Side-chain changes in a minibinder designed against a sigma-70 family factor

The target was a sigma-70 family RNA polymerase sigma factor from Erysipelotrichales, one of the proteins that direct bacterial RNA polymerase to promoters. The site was a largely helical surface with some adjoining loop residues. All structures and effects on binding described here were computed, and none was tested by experiment.

The target sequence, which may represent a single domain, was: MNSKEKIEYLKSYKDKKERLEFVKNQIQGVQAIKYTPSINSPKKSLCSYIEEKTLLEEELKSIEECVKGVKDDKARFVLEYRFLEFIPLSQIPDYMSFSYSQIYRYYEKGLEMIEI

The starting minibinder, 94 residues long, was: QSYELVKDVGDYTVYVWAEPDEEDPSKYIWNLHVEDVRDLSAPVIPLKAKSKEDLKIEVDEYLEENKENPNYEEIKNALNEGLELADEILKMIQ

The predicted pose of the binder on its target:
Amino acid sequence: MNSKEKIEYLKSYKDKKERLEFVKNQIQGVQAIKYTPSINSPKKSLCSYIEEKTLLEEELKSIEECVKGVKDDKARFVLEYRFLEFIPLSQIPDYMSFSYSQIYRYYEKGLEMIEI
Amino acid sequence: QSYELVKDVGDYTVYVWAEPDEEDPSKYIWNLHVEDVRDLSAPVIPLKAKSKEDLKIEVDEYLEENKENPNYEEIKNALNEGLELADEILKMIQ
């Protein structure tokens, strides 16, 4: 995988996390509806939502393990902040007490070390 | 030996730094980064050059390639402010 492909994989964490939250809300809504069925209810079954939830949880965990597997602590922390905590690179210096150039160097190092 | 400056330009943060070239320590590698701090889906603009003169060329090429960007004027302003920071860094080196 080249750097651009790794970045797109890591960026997907946010979209998957948001989708998971949506799916969890649907499961709660469908469970409430099962005692008052309606002809015009959504067609997607509770079983289908539970299957999607499980897949998303597995995918999110895989991304987290990929980032947490980076052996350099500082490179790992930069990737965690950027991709798992959704912090812009320009704001990570405030969390790690490094200059931006040092943060960007660790960011590049982390991307090189990532094994997908 | 490395020199770094930062400036906020509207909704962008501009970082400029110069560090010794590992292949020729008498020279510097120049970096100019622009990040939209409100939009995590927007990529960092990462310009890099082996001289300050080449950094200006990289800025001009980026702007030419991105004329259609809806944020063009803001990005242009941020990049031009970055070139001014590079001028300040050059004074620190000399």

The binder presented three strands and a loop to the target. The strands faced the region from Pro88 to Arg105, while the loop also reached Lys11, Arg82 and Phe86. Each design was made from the best design so far and compared with it.

The first design changed Glu35 to Leu, on the binder's third strand. The glutamate had rested against target Pro88, Leu89 and Ser90, hydrogen bonding to the backbone of the latter two and to the Ser90 side chain. Predicted binding by the variant far surpassed that of the starting design, and the change was carried forward. Leu35 lay against Leu89, Ser90 and Tyr100, although binder Thr13 lost its contact with Ser90. Nonpolar packing may have outweighed the lost hydrogen bonds, particularly as it avoided stripping water from a charged group.

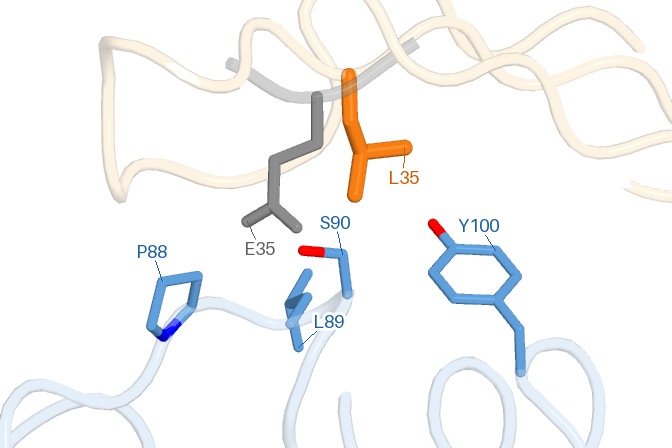
Binder Glu35 to Leu is shown with the old side chain in gray, the new one in orange, and target Pro88, Leu89, Ser90 and Tyr100 in blue. Throughout, dashed lines are the polar contacts of just the one model drawn; the text goes by what most predictions agree on, which may be fewer bonds.

Val6 to Met altered a residue on the binder's first strand that had no persistent contact with the target. The modeling suggested that it greatly loosened binding, and valine was kept. The variant could not be placed reliably on the target, so no contacts were available to explain the loss.

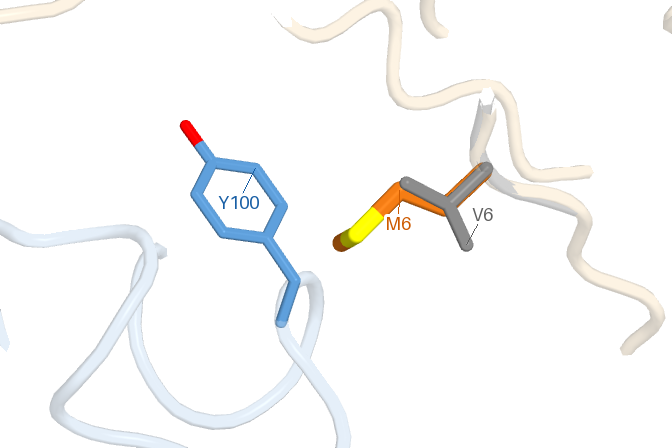
Binder Val6 to Met is shown near target Tyr100, with the variant overlaid on the earlier design's pose.

In the binder's loop, Pro43 to Trp replaced a residue that lay against target Leu89 and Tyr104. The predicted association seemed to hold, and without a gain the change was not adopted. The tryptophan found no lasting contact, which suggested that the proline's packing was dispensable.

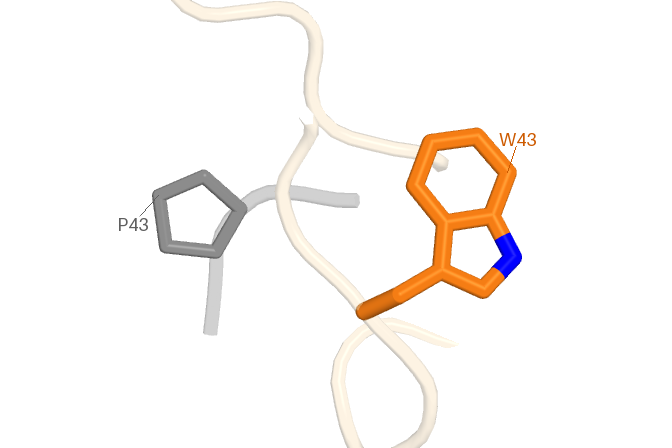
Binder Pro43 to Trp is shown with the old binder overlaid on the new pose.

The neighboring change, Ala42 to Ser, involved a residue that only grazed target Leu89 and Tyr107. Predicted binding trailed that of the best design so far, so alanine stayed. The serine made no consistent contact with the target, and the loss of such marginal interactions did not clearly account for the result.

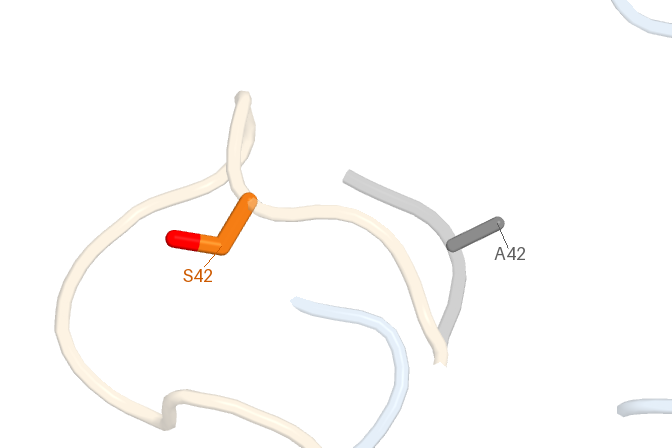
Binder Ala42 to Ser is shown with the old binder superimposed on the new pose.

Trp17 to Leu fell on the binder's second strand, where the indole ring had covered target Tyr100 and Ser101. The model pointed to much looser binding, and the change was discarded. No dependable arrangement of the complex emerged. Leucine is also hydrophobic, but it probably could not replace the broad, flat surface of the ring.

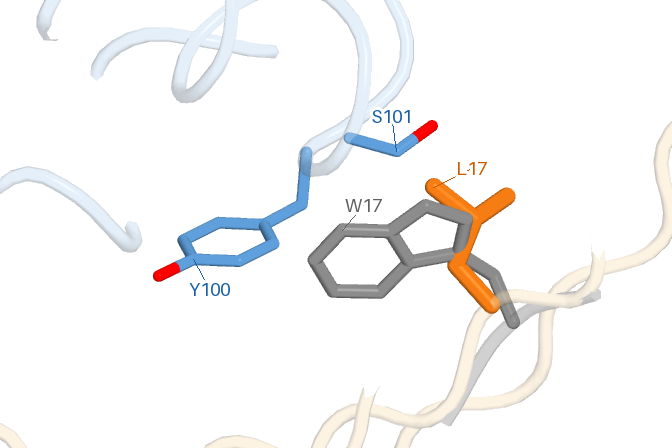
Binder Trp17 to Leu is shown beside target Tyr100 and Ser101, with the variant overlaid on the earlier design's pose.

Glu4 to Asp shortened a side chain on the first strand that hydrogen bonded to the backbone of target Tyr100 and Ser101 and to the Ser101 hydroxyl. The computed association deteriorated sharply, and glutamate was retained. Asp4 bonded to the side chains of Ser99 and Ser101 but no longer to the backbone. Since the charge was unchanged, the likely cause was reach: with one less methylene, the carboxylate appeared to fall short of the backbone amides.

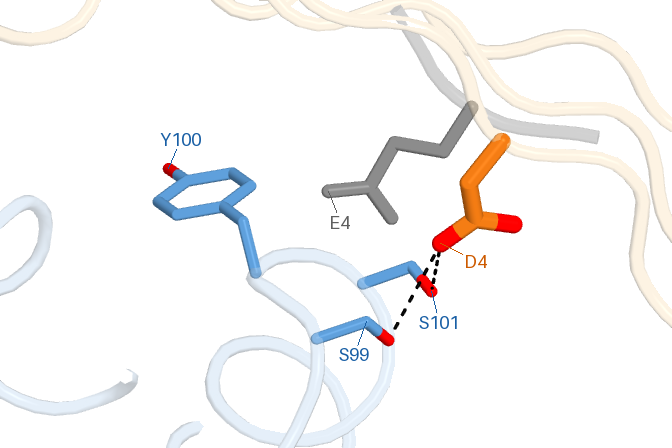
Binder Glu4 to Asp is shown with target Ser99, Tyr100 and Ser101.

The next design combined Glu4 to Leu with Pro43 to Tyr. The glutamate had bonded to target Tyr100 and Ser101, and the proline had touched Leu89 and Tyr104. Predicted binding fell behind that of the best design so far, and neither change was kept. Leu4 merely brushed Tyr100, and Tyr43 had no regular partner. The missing hydrogen bonds were a plausible cause, given that position 43 had tolerated tryptophan, but neither substitution was examined alone.

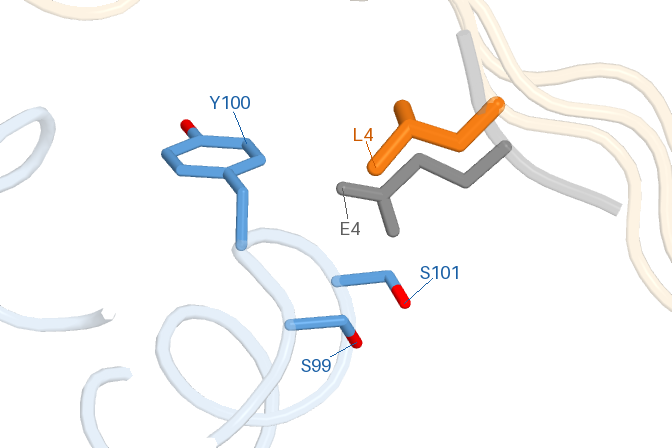
Binder Glu4 to Leu is shown with target Ser99, Tyr100 and Ser101.

Ser41 to Asn changed a binder loop residue that made only glancing contact with target Lys11 and Arg82. The modeled complex suggested tighter binding, and this became the best design so far. Asn41 settled against Lys11, while binder Leu40 gained packing against target Lys14 and Arg82. The larger polar side chain may have seated the loop more closely on this basic patch.

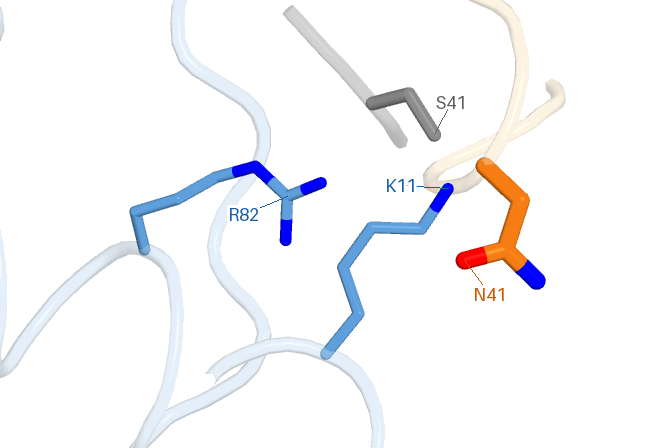
Binder Ser41 to Asn is shown with target Lys11 and Arg82.

Leu35 to Glu, which restored the starting residue, was then paired with Leu40 to Phe. Leu35 had contacted target Leu89, Ser90 and Tyr100. Leu40 had lain against Lys14, Arg82, Phe86 and Pro88, with its backbone hydrogen bonded to Arg82. The predicted association seemed to improve, and both changes were carried forward.

Glu35 recovered its hydrogen bonds to target Leu89 and Ser90 and rested against Pro88 and Leu89. Phe40 kept the backbone bond and sat among Lys11, Lys14, Arg82 and Phe86. Binder Glu4, Thr13 and Val37 also gained packing against target Tyr100, Ser90 and Pro88, respectively. An aromatic ring could suit a patch built from a phenylalanine and the long stems of basic residues. However, although leucine had been favored at position 35 earlier, neither change was isolated in this background, so the gain belonged to the pair.

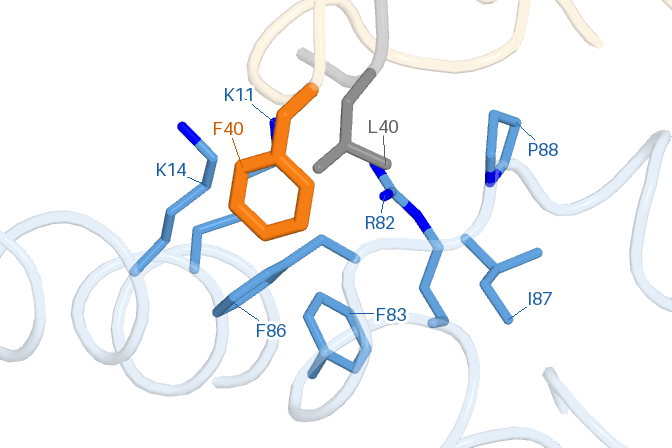
Binder Leu40 to Phe is shown among target Lys11, Lys14, Arg82, Phe83, Phe86, Ile87 and Pro88.

Another design joined Glu4 to Asp with Tyr15 to Lys. Glu4 had engaged target Tyr100 and Ser101, while Tyr15, on the second strand, had touched Ser90 and Tyr100 and hydrogen bonded to the Ser90 backbone. Computed binding trailed that of the best design so far, and both changes were dropped. Asp4 had no stable contact, and Lys15 preserved the packing without the hydrogen bond. The decline agreed with the earlier result for Asp4 alone and left the lysine's own effect unresolved.

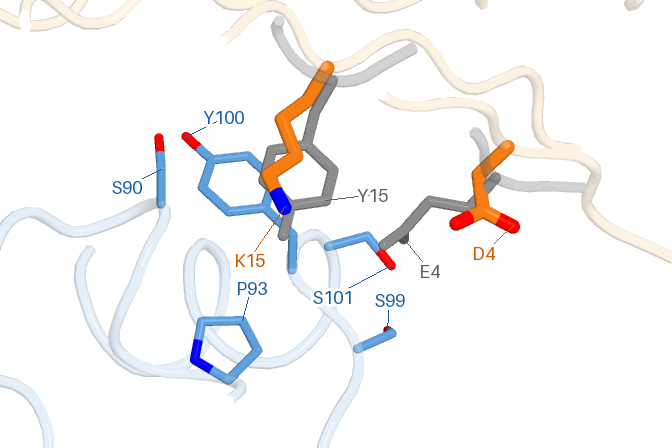
Binder Tyr15 to Lys and Glu4 to Asp are shown with target Ser90, Pro93, Ser99, Tyr100 and Ser101.

Tyr15 to Thr, made alone, exchanged the ring spanning target Ser90 and Tyr100 for a short, branched side chain. The modeled complex indicated tighter binding, and threonine was adopted. Thr15 touched only Tyr100, and binder Glu4 lost its packing against that residue, so the contacts did not explain the gain. One possibility was that threonine, being branched at its beta carbon, favored the strand conformation.

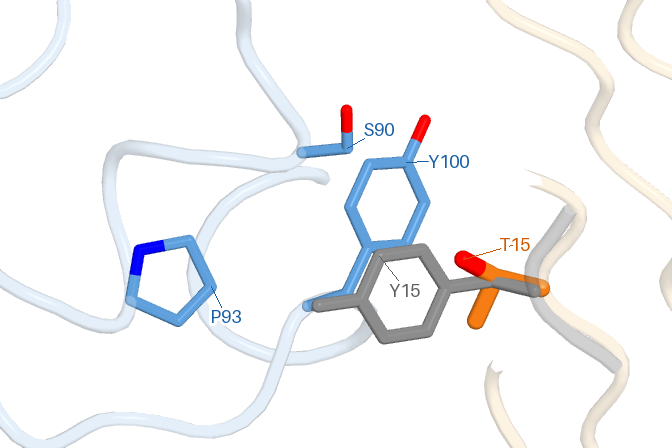
Binder Tyr15 to Thr is shown with target Ser90, Pro93 and Tyr100.

Further along that strand, Glu19 to Leu replaced a residue that formed a salt bridge with target Arg105. The association appeared to hold in the prediction, and glutamate was left in place. Leu19 made no sustained contact, while binder Glu4 regained its packing against target Tyr100. The salt bridge probably contributed little, as is common when water competes for both charges.

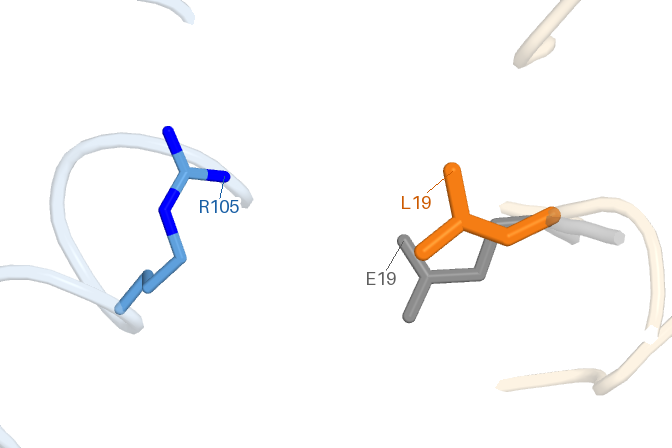
Binder Glu19 to Leu is shown with target Arg105.

Asn41 to Asp placed a negative charge on a loop residue whose backbone now hydrogen bonded to target Lys11. Predicted binding resembled that of the best design so far, and asparagine remained. Asp41 made the same bond. An interaction through the main chain could presumably be maintained by either of these similarly sized residues, and the charge brought no evident benefit.

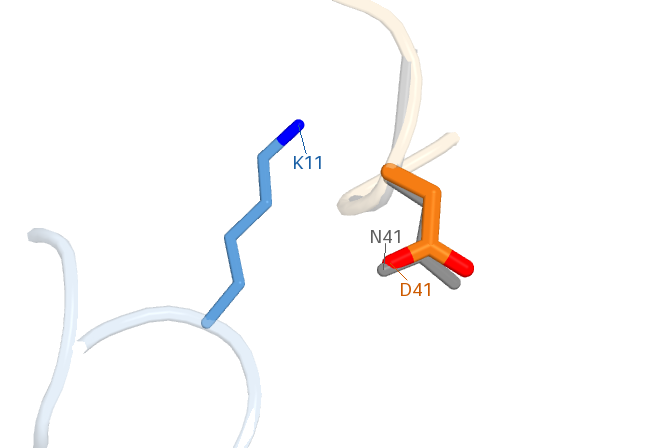
Binder Asn41 to Asp is shown with target Lys11.

Trp17 to Leu recurred in the updated background, where the tryptophan still lay over target Tyr100 and Ser101. The modeled complex suggested far looser binding, and tryptophan was retained. Leu17 reached only Ser101, and binder Glu4 lost its hydrogen bond to that serine's side chain. The large ring therefore seemed both to cover Tyr100 and to support the polar contacts nearby.

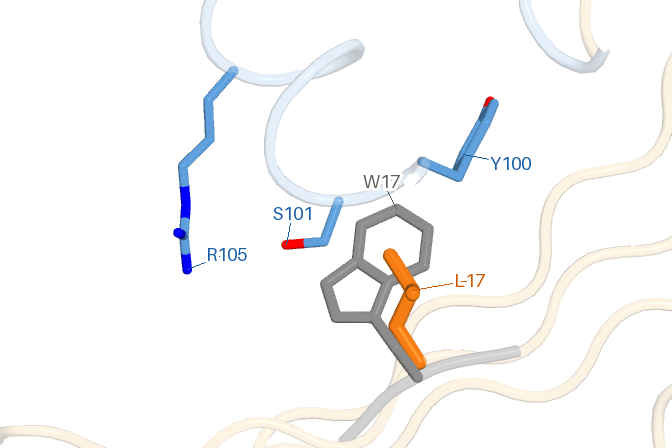
Binder Trp17 to Leu is shown with target Tyr100, Ser101 and Arg105.

Thr15 to Ile put a nonpolar side chain where threonine had touched target Tyr100. The computed association seemed essentially unchanged, so threonine stayed. Ile15 kept the contact, and binder Glu4 again packed against Tyr100. The hydroxyl thus appeared unnecessary, consistent with a preference for the branched shape that the two residues share.

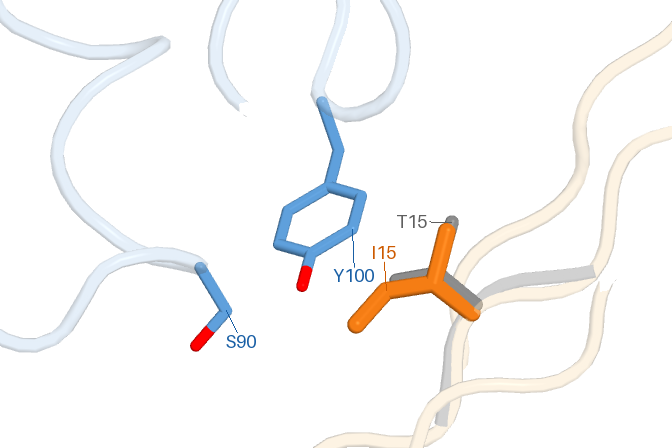
Binder Thr15 to Ile is shown with target Ser90 and Tyr100.

His33 to Asp was introduced together with Phe40 to Met. His33, on the third strand, had hydrogen bonded to target Tyr100 and lain against both it and Tyr104, while Phe40 had contacted Lys11, Lys14, Arg82 and Phe86. Predicted binding fell far below that of the best design so far, and neither change was kept. The modeling gave no trustworthy placement of the binder. Removing rings from two parts of the interface may have cost too much packing, but their shares could not be separated.

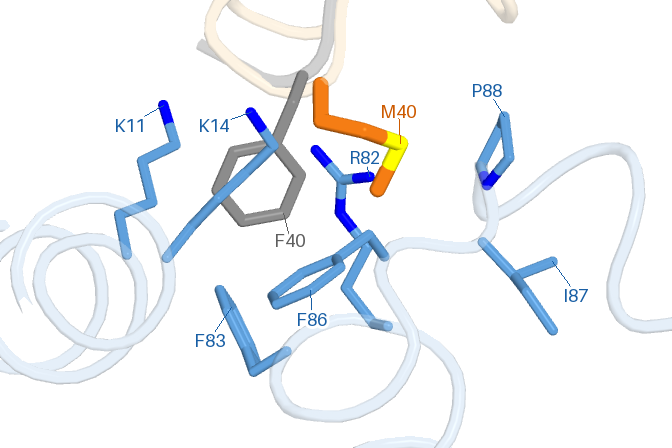
Binder Phe40 to Met is overlaid on the earlier design's pose, near target Lys11, Lys14, Arg82, Phe83, Phe86, Ile87 and Pro88.

Asn41 to Ser was combined with Ala42 to Gly in the binder's loop. The Asn41 backbone had bonded to target Lys11, and Ala42 had lightly touched Lys11 and Arg82. The predicted association seemed to deteriorate, and the pair was set aside. Both new residues only skimmed Lys11, and the hydrogen bond was gone. Serine had already fared less well than asparagine here, and glycine may have added flexibility, so either could have contributed.

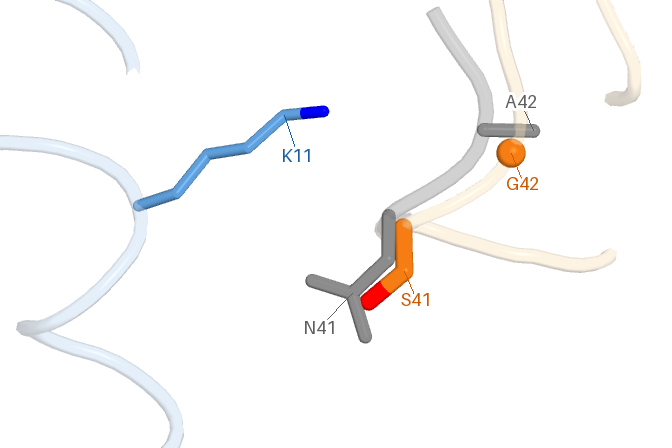
Binder Asn41 to Ser and Ala42 to Gly are shown with target Lys11.

The best design overall differed from the start by Tyr15 to Thr, Leu40 to Phe and Ser41 to Asn, with position 35 back at glutamate. It was predicted to bind far better than the starting design, and its interface was modeled with confidence.

Its sequence was: QSYELVKDVGDYTVTVWAEPDEEDPSKYIWNLHVEDVRDFNAPVIPLKAKSKEDLKIEVDEYLEENKENPNYEEIKNALNEGLELADEILKMIQ

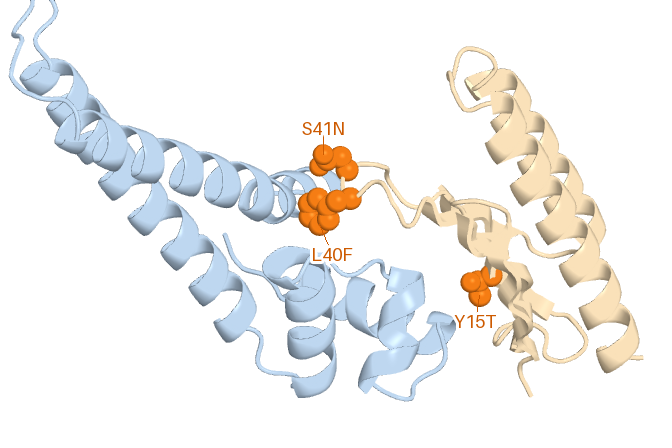
The whole final complex is shown with the target in pale blue, the binder in pale orange, and the side chains that differ from the start as orange spheres.

Taken together, the predictions favored a binder that surrounded target Tyr100 and Ser101 with a large aromatic ring at position 17 and, at position 4, a glutamate long enough to reach the target backbone. Beside them, position 15 did best with a beta-branched residue, either threonine or isoleucine. His33 against the target's tyrosines and Phe40 against its basic patch and Phe86 were part of the favored interface, although the evidence for each came only from paired changes. Position 41 favored asparagine or aspartate over serine. Position 35 could meet target Leu89 and Ser90 through either packing or hydrogen bonds: leucine was strongly preferred in the starting background, whereas the best design carried glutamate alongside Phe40.

The predictions tolerated leucine at binder position 19 and tryptophan at position 43, despite the contacts these removed. They argued against shortening Glu4, reducing Trp17 to leucine, or replacing His33 and Phe40 together with aspartate and methionine. They also disfavored methionine at position 6 and serine at position 42, where the original small nonpolar residues were preferred even though they made little or no contact with the target.